A phenylalanine lay exposed on a strand of the target, an archaeal exosome protein, with isoleucines beside it and lysines and arginines scattered across the surrounding surface. A 94-residue minibinder was modelled against this site. Every structure and every effect on binding described here was predicted by computation, and none was measured.

Target sequence: MRLANNIKINVFVKPEDDEAAVKKHLLALFPFDLEQERLVLQRSKAKGFNQREIVILEVDLVKERHTNAFLEFFKEKLNEQQKSVLLGQENRLDDECNFFIRLDKQKLLLGEYWITDSGECYHIKISIAAFPKKKERAREVVEQIFS

Starting binder: QAIKEAEIENDFGLLRVTFSPEGGPKATLYLLDGDTFYAGENYEKQLKPIKEFAESPEKEKLLEKAKKAGKINEEQAKQLRELFEQFLKYAEKQ

Co-folded model of the target and the binder:
Amino acid sequence: MRLANNIKINVFVKPEDDEAAVKKHLLALFPFDLEQERLVLQRSKAKGFNQREIVILEVDLVKERHTNAFLEFFKEKLNEQQKSVLLGQENRLDDECNFFIRLDKQKLLLGEYWITDSGECYHIKISIAAFPKKKERAREVVEQIFS
Amino acid sequence: QAIKEAEIENDFGLLRVTFSPEGGPKATLYLLDGDTFYAGENYEKQLKPIKEFAESPEKEKLLEKAKKAGKINEEQAKQLRELFEQFLKYAEKQ
Repeated sequence: MRLANNIKINVFVKPEDDEAAVKKHLLALFPFDLEQERLVLQRSKAKGFNQREIVILEVDLVKERHTNAFLEFFKEKLNEQQKSVLLGQENRLDDECNFFIRLDKQKLLLGEYWITDSGECYHIKISIAAFPKKKERAREVVEQIFS
Repeated sequence: QAIKEAEIENDFGLLRVTFSPEGGPKATLYLLDGDTFYAGENYEKQLKPIKEFAESPEKEKLLEKAKKAGKINEEQAKQLRELFEQFLKYAEKQ
């Protein structure tokens, strides 16, 4: 059963970050090898004020087997308190049926899955497979995903 | 290379403005922790059209449309105005 149309996972690597460590923990969010699944880890750069440069790492999941596997793996990593935080916040689901999760960057580097509102995070954007495409249907699917 | 289309995205507070010029690749301005970052394949050629957009009434028109659509609130519109100000300062020095 399709729960998501696609999932985008990204993280910004600041000059003070260890890019290899940030990348390693991005890859650890997936229960499969990206290269074996012929998925691409996208890497790009953005230039900032005062010549600061950041790296943007992104993975896009579009196949049902990938989105289902990711969601199952991810929910099993969350403890009950983190699931309650995630499900209790109405603003994480937008009018286009996207559901947003932020994982604290520093805690994930230590192996801890911690839901945050901070910009120092890994961003997960889930396009919820709601039929019909309405927010109330998407909320039901989100509850199914994290039940 | 006039800006044909500009779009605001708000991914749970991650604010971005993507510009689509008439002849060329898209360019994106990101707001991260109060700092503005610019990503584009051919950014030197895109600086002038984006600067002209940011100096025109089209900037405020874009922000007001996004507010009316519920994509951003007033605080986020202020953040995006600051993003454009930082971009203009950057573009003047390039």

That phenylalanine was target F12; the binder also had an F12, in the loop after its first strand. Each variant was made from the template, meaning the best design so far, and compared with it.

The first substitution, Y30A, removed a ring from the binder's third strand that had rested against target F12 and I56. The variant scored far below the template. It could not be placed reliably on the target, probably because alanine was too small to cover this hydrophobic patch.

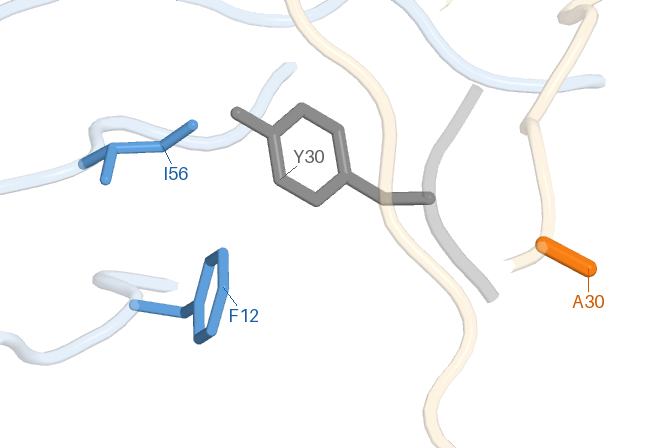
Y30A laid onto the template's pose beside target F12 and I56, with the old side chain in gray, the new one in orange and target residues in blue. In every panel, a dashed line is a polar contact in that particular model; a bond that most other predictions lack is treated as absent in the text.

D11A/A77I/E85K changed a first-strand aspartate that touched target F100 and formed a salt bridge with target K125, along with two third-helix residues that had no lasting target contact. Predicted affinity was much lower. Binder A11 still touched F100 but lost K125, and the helix positions stayed out of the interface. The missing charge pair was the likeliest cause, although the helix substitutions could also have contributed.

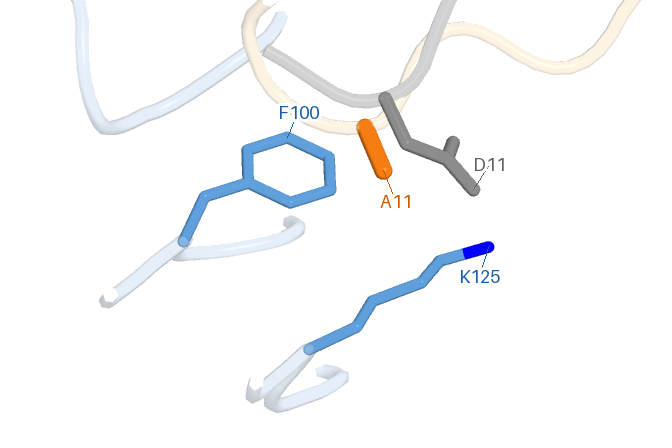
D11A with target F100 and K125.

L32D put a carboxylate in place of a third-strand leucine that leaned on target F12. The modelled interface deteriorated sharply, and no dependable arrangement of the two chains emerged. In this template, the aspartate may have given up a hydrophobic contact without finding a polar partner to compensate.

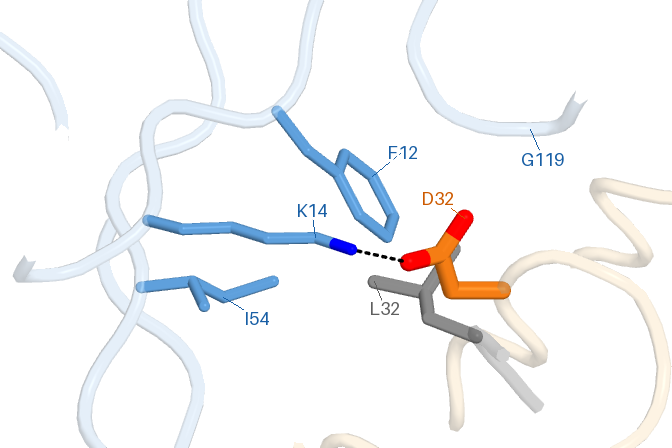
L32D with target F12, K14, I54 and G119.

Y30L exchanged the binder's ring over target F12 and I56 for a branched aliphatic side chain. This variant underperformed the template in silico. L30 made no persistent contact, although its binder neighbour L29 now reached target F49. The penalty was milder than with alanine, suggesting that hydrophobic bulk helped but could not replace the reach and flat face of tyrosine.

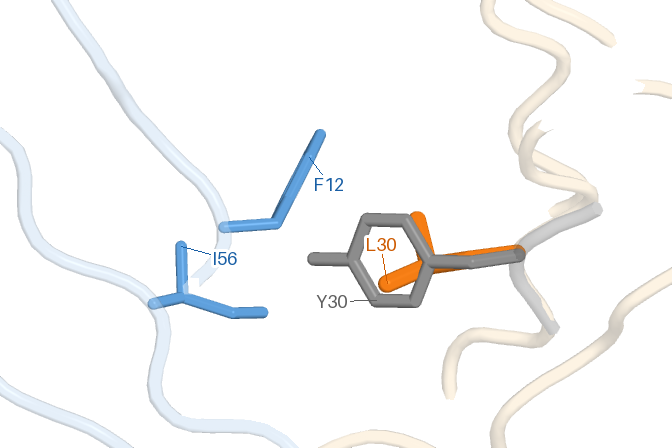
Y30L with target F12 and I56.

F37M altered the binder's fourth strand, where the phenylalanine lay against target A46, K47, G48, R52 and I54. The result was a far lower predicted affinity, with no trustworthy docking. A flexible methionine probably could not fill this shallow surface as a rigid ring did.

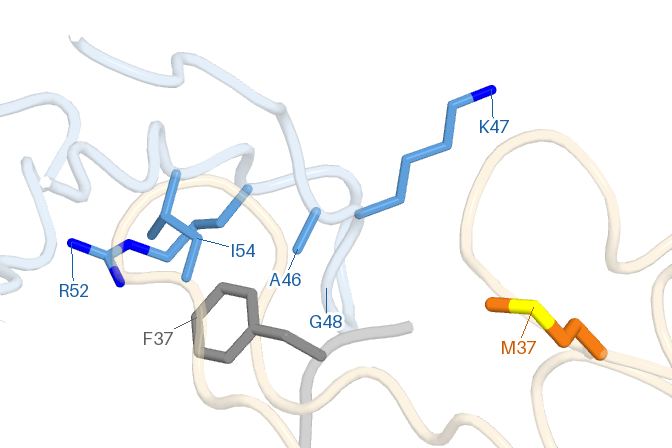
F37M laid onto the template's pose, with target A46, K47, G48, R52 and I54.

F37Y added a hydroxyl to the same ring, on the same stretch of target. The variant scored above the template and took its place. Y37 kept the contacts with target A46, K47, G48 and I54, gave up R52 and formed a hydrogen bond to target N50. The gain plausibly came from adding a polar interaction while preserving aromatic packing.

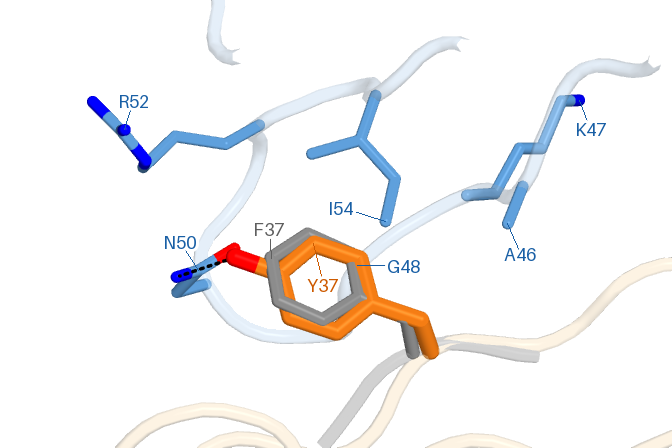
F37Y with target A46, K47, G48, N50, R52 and I54.

With Y37 carried forward, L14M/D35T/Y38D changed the second and fourth strands. Binder L14 had touched target F12 and H123, D35 had hydrogen-bonded to target N50, and Y38 had paired its backbone with target K47 while contacting F49. The variant underperformed by a wide margin in silico, and the binder sat differently. M14 met target F12 and I54, T35 lost contact, and D38 retained F49 without the backbone bond. With the whole pose altered, no single substitution could be blamed.

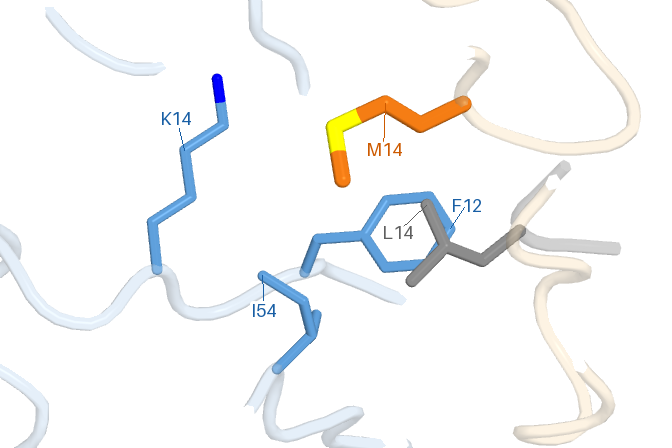
L14M, with the old binder laid onto the new pose, near target F12, K14 and I54.

L32D/Y38F/A39K replaced the leucine on target F12, the tyrosine beside target K47 and F49, and a fourth-strand alanine that touched target A46. The modelled interface improved, and this variant became the template. D32 formed a salt bridge with target R102 and a hydrogen bond to H123, F38 kept the backbone bond to K47, and K39 hydrogen-bonded to target S44. Nearby, binder D33 moved from target K14 to the backbone of G119, while binder D35 left N50 to pair with K14. Since L32D alone had scored very poorly, the aspartate apparently depended on its setting, which now included Y37, F38 and K39. The credit belonged to the combination.

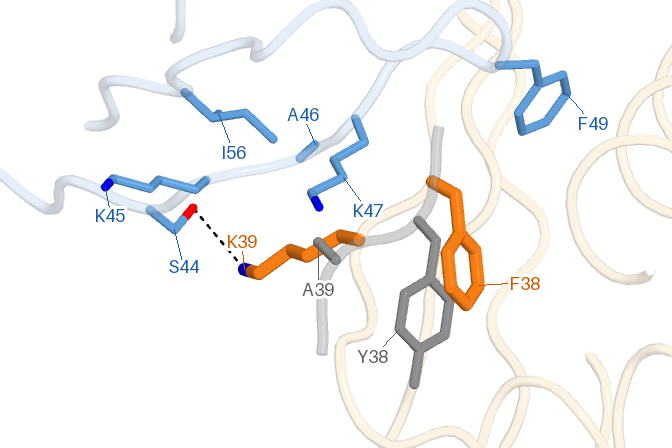
Y38F and A39K with target S44, K45, A46, K47, F49 and I56.

F12Y/T36K/Y90F involved the binder's loop phenylalanine, nestled among target N91, R92, F100 and R102, and a fourth-strand threonine and third-helix tyrosine that both touched target F49. It scored far below the new template. No reliable complex was obtained, so contacts could not explain the loss, though disturbing the residues around F49 was one possibility.

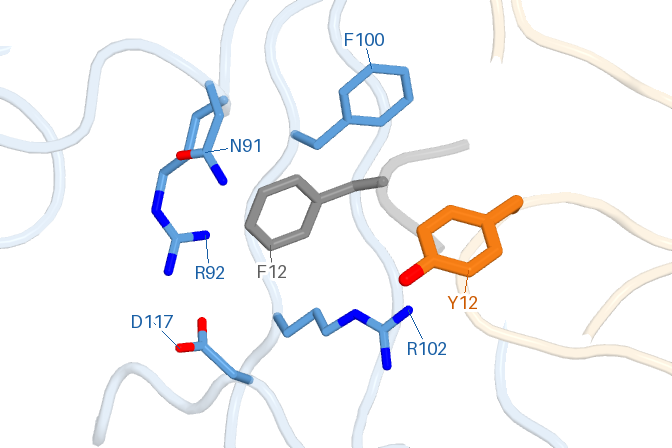
Binder F12Y laid onto the template's pose, with target N91, R92, F100, R102 and D117.

Y37D replaced the fourth-strand tyrosine, which in this template rested on target F12 and I54. Predicted affinity fell steeply, and the binder found no convincing position. A short, charged side chain was presumably costly to strip of water and a poor cover for these nonpolar residues.

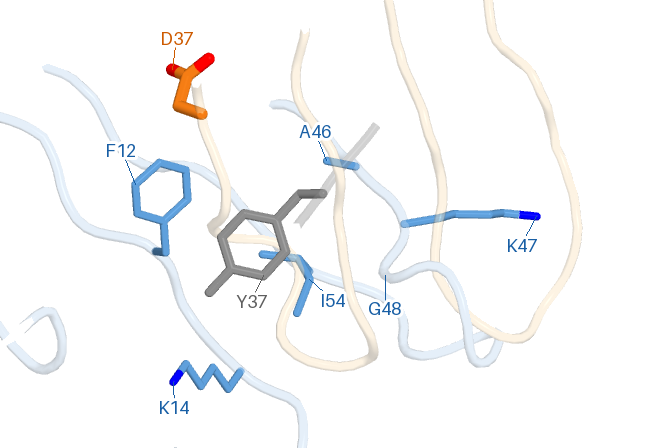
Y37D laid onto the template's pose, with target F12, K14, A46, K47, G48 and I54.

F12Y on its own added a hydroxyl to the binder ring lying among target N91, R92, F100 and R102. The variant scored about level with the template and was not carried forward. Y12 kept those contacts and the backbone hydrogen bond to R102, and added hydrogen bonds to target R92 and D117. These may only have repaid the cost of taking the hydroxyl out of water. The result also pointed to T36K, Y90F or the combination as the trouble in F12Y/T36K/Y90F.

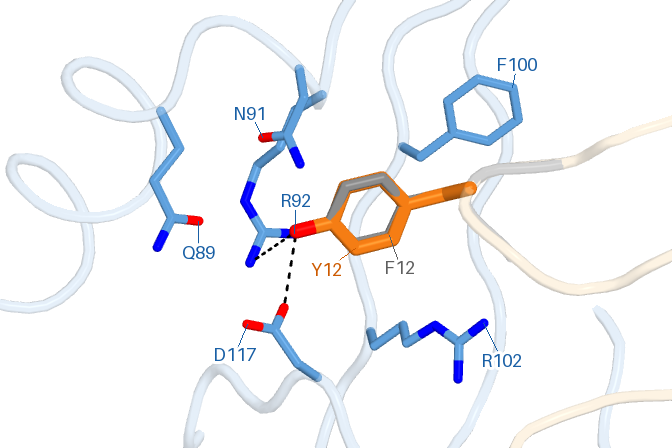
Binder F12Y with target Q89, N91, R92, F100, R102 and D117.

D32T/F38I/K39D changed the binder's partners for target R102 and H123, for the K47 backbone and for S44, respectively. The modelled interface deteriorated greatly. T32 touched target F12 instead, I38 kept the backbone bond and reached F49, and D39 still bonded to S44 while touching A46. Binder T36 also gained a backbone bond to target F49, and Y37 met K47 and G48. These additions may not have offset the loss of the D32 interactions, although that substitution was not tested separately.

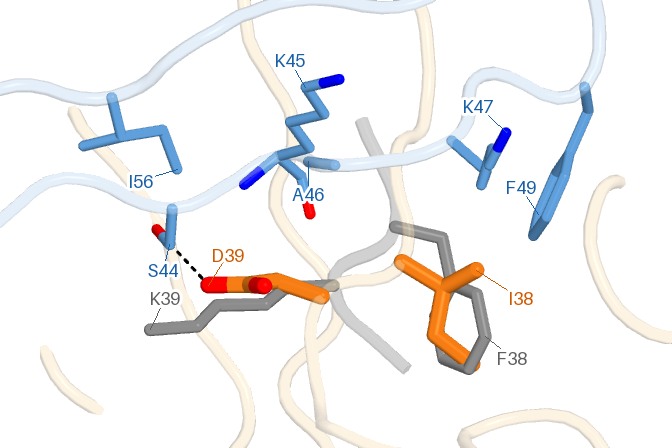
K39D and F38I with target S44, K45, A46, K47, F49 and I56.

Y30W/D32A/F38A enlarged the ring over target F12 and I56, removed the carboxylate facing target R102 and H123, and trimmed the residue paired with target K47. Predicted affinity was far lower. W30 kept the tyrosine's contacts and added target A46, A32 touched F12, and A38 held the backbone bond and met F49. The polar links from position 32 disappeared, as did those from binder D33 to G119 and D35 to K14. Loss of this network was a plausible cause, and the effect of tryptophan itself remained unknown.

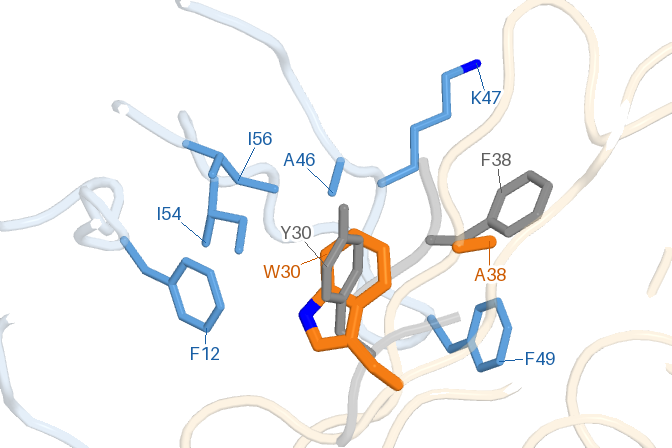
Y30W and F38A with target F12, A46, K47, F49, I54 and I56.

Y37L placed an aliphatic side chain where the binder's tyrosine met target F12 and I54. In silico it underperformed heavily, yielding no well-defined complex. Together with the methionine and aspartate results, this suggested that the position needed an aromatic ring and that hydrophobicity alone was insufficient.

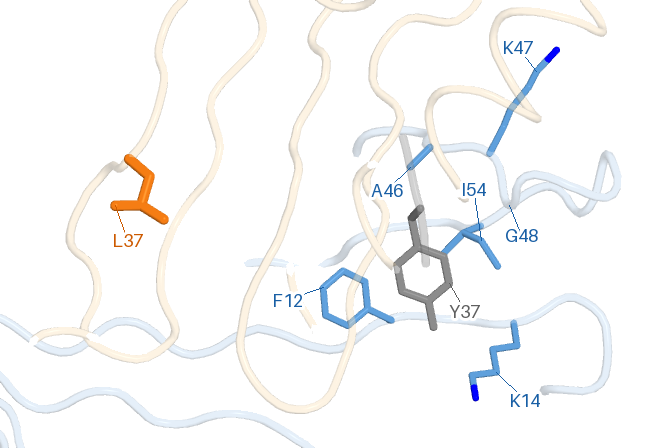
Y37L laid onto the template's pose, with target F12, K14, A46, K47, G48 and I54.

Y37F/F38V/K39L rewrote consecutive fourth-strand residues that had contacted target F12 and I54, the K47 backbone, and S44. The variant scored far below the template, and its placement was too uncertain to read contacts from. Phenylalanine at position 37 had supported docking in the starting design, so the missing hydroxyl was probably only part of the explanation.

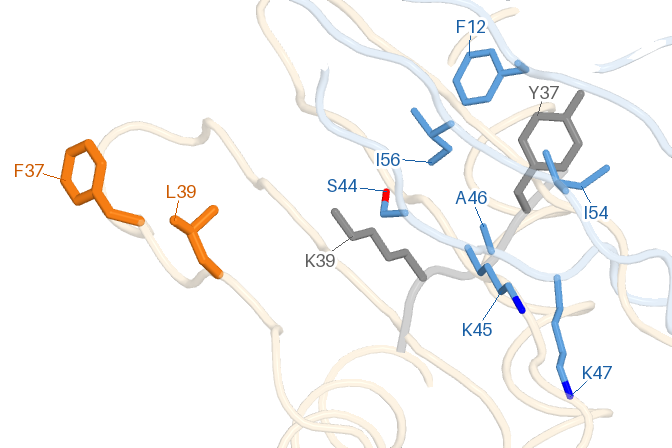
Y37F and K39L laid onto the template's pose, with target F12, S44, K45, A46, K47, I54 and I56.

F12L/F38V/K39I put aliphatic residues at the binder's loop contact with target N91, R92, F100 and R102 and at its strand contacts with target K47 and S44. Predicted affinity dropped a long way, and no credible binding mode was found. Losing the loop's ring may have mattered, but this variant shared F38V and the removal of K39 with the previous one, so the causes could not be separated.

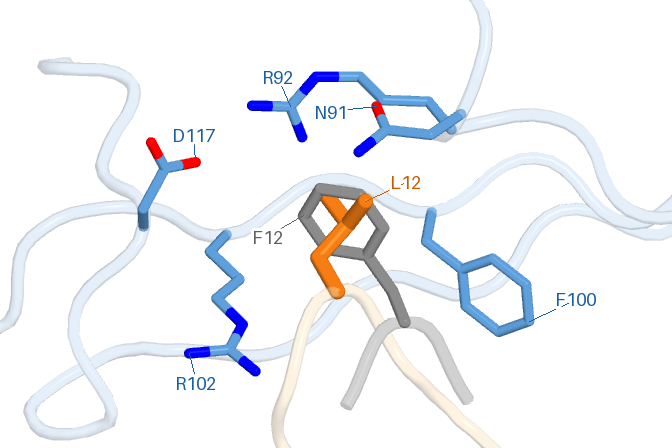
Binder F12L laid onto the template's pose, with target N91, R92, F100, R102 and D117.

The best design overall was the starting binder with L32D/F37Y/Y38F/A39K. It scored far above the start, and its interface was predicted with confidence.

Final binder: QAIKEAEIENDFGLLRVTFSPEGGPKATLYLDDGDTYFKGENYEKQLKPIKEFAESPEKEKLLEKAKKAGKINEEQAKQLRELFEQFLKYAEKQ

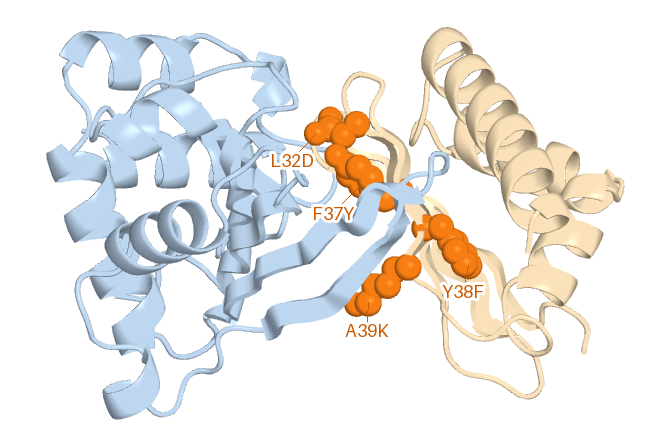
The whole final complex, with the target in pale blue, the binder in pale orange and the side chains that differ from the start as orange spheres.

The predictions favored a binder that covered target F12, I54 and I56 with aromatic rings, best supplied by tyrosines at positions 30 and 37, with L14 alongside. They also favored keeping a ring at binder position 12, against target N91, R92, F100 and R102, where phenylalanine and tyrosine served about equally. In the best model, target F49 was surrounded by binder L29, T36, L83, Q86, F87 and Y90.

Around this packing, the favored design answered the target's positive charges with aspartates: binder D11 to K125, D32 to R102 and D35 to K14. D32 was favored only in the company of Y37, F38 and K39, with F38 pairing its backbone to target K47 and K39 reaching target S44. The changes to avoid, by these predictions, were small or aliphatic residues at position 30, nonaromatic residues at 37, and combinations that removed the salt bridges or put aliphatic side chains at both 38 and 39. Additional contacts did not in themselves raise predicted affinity.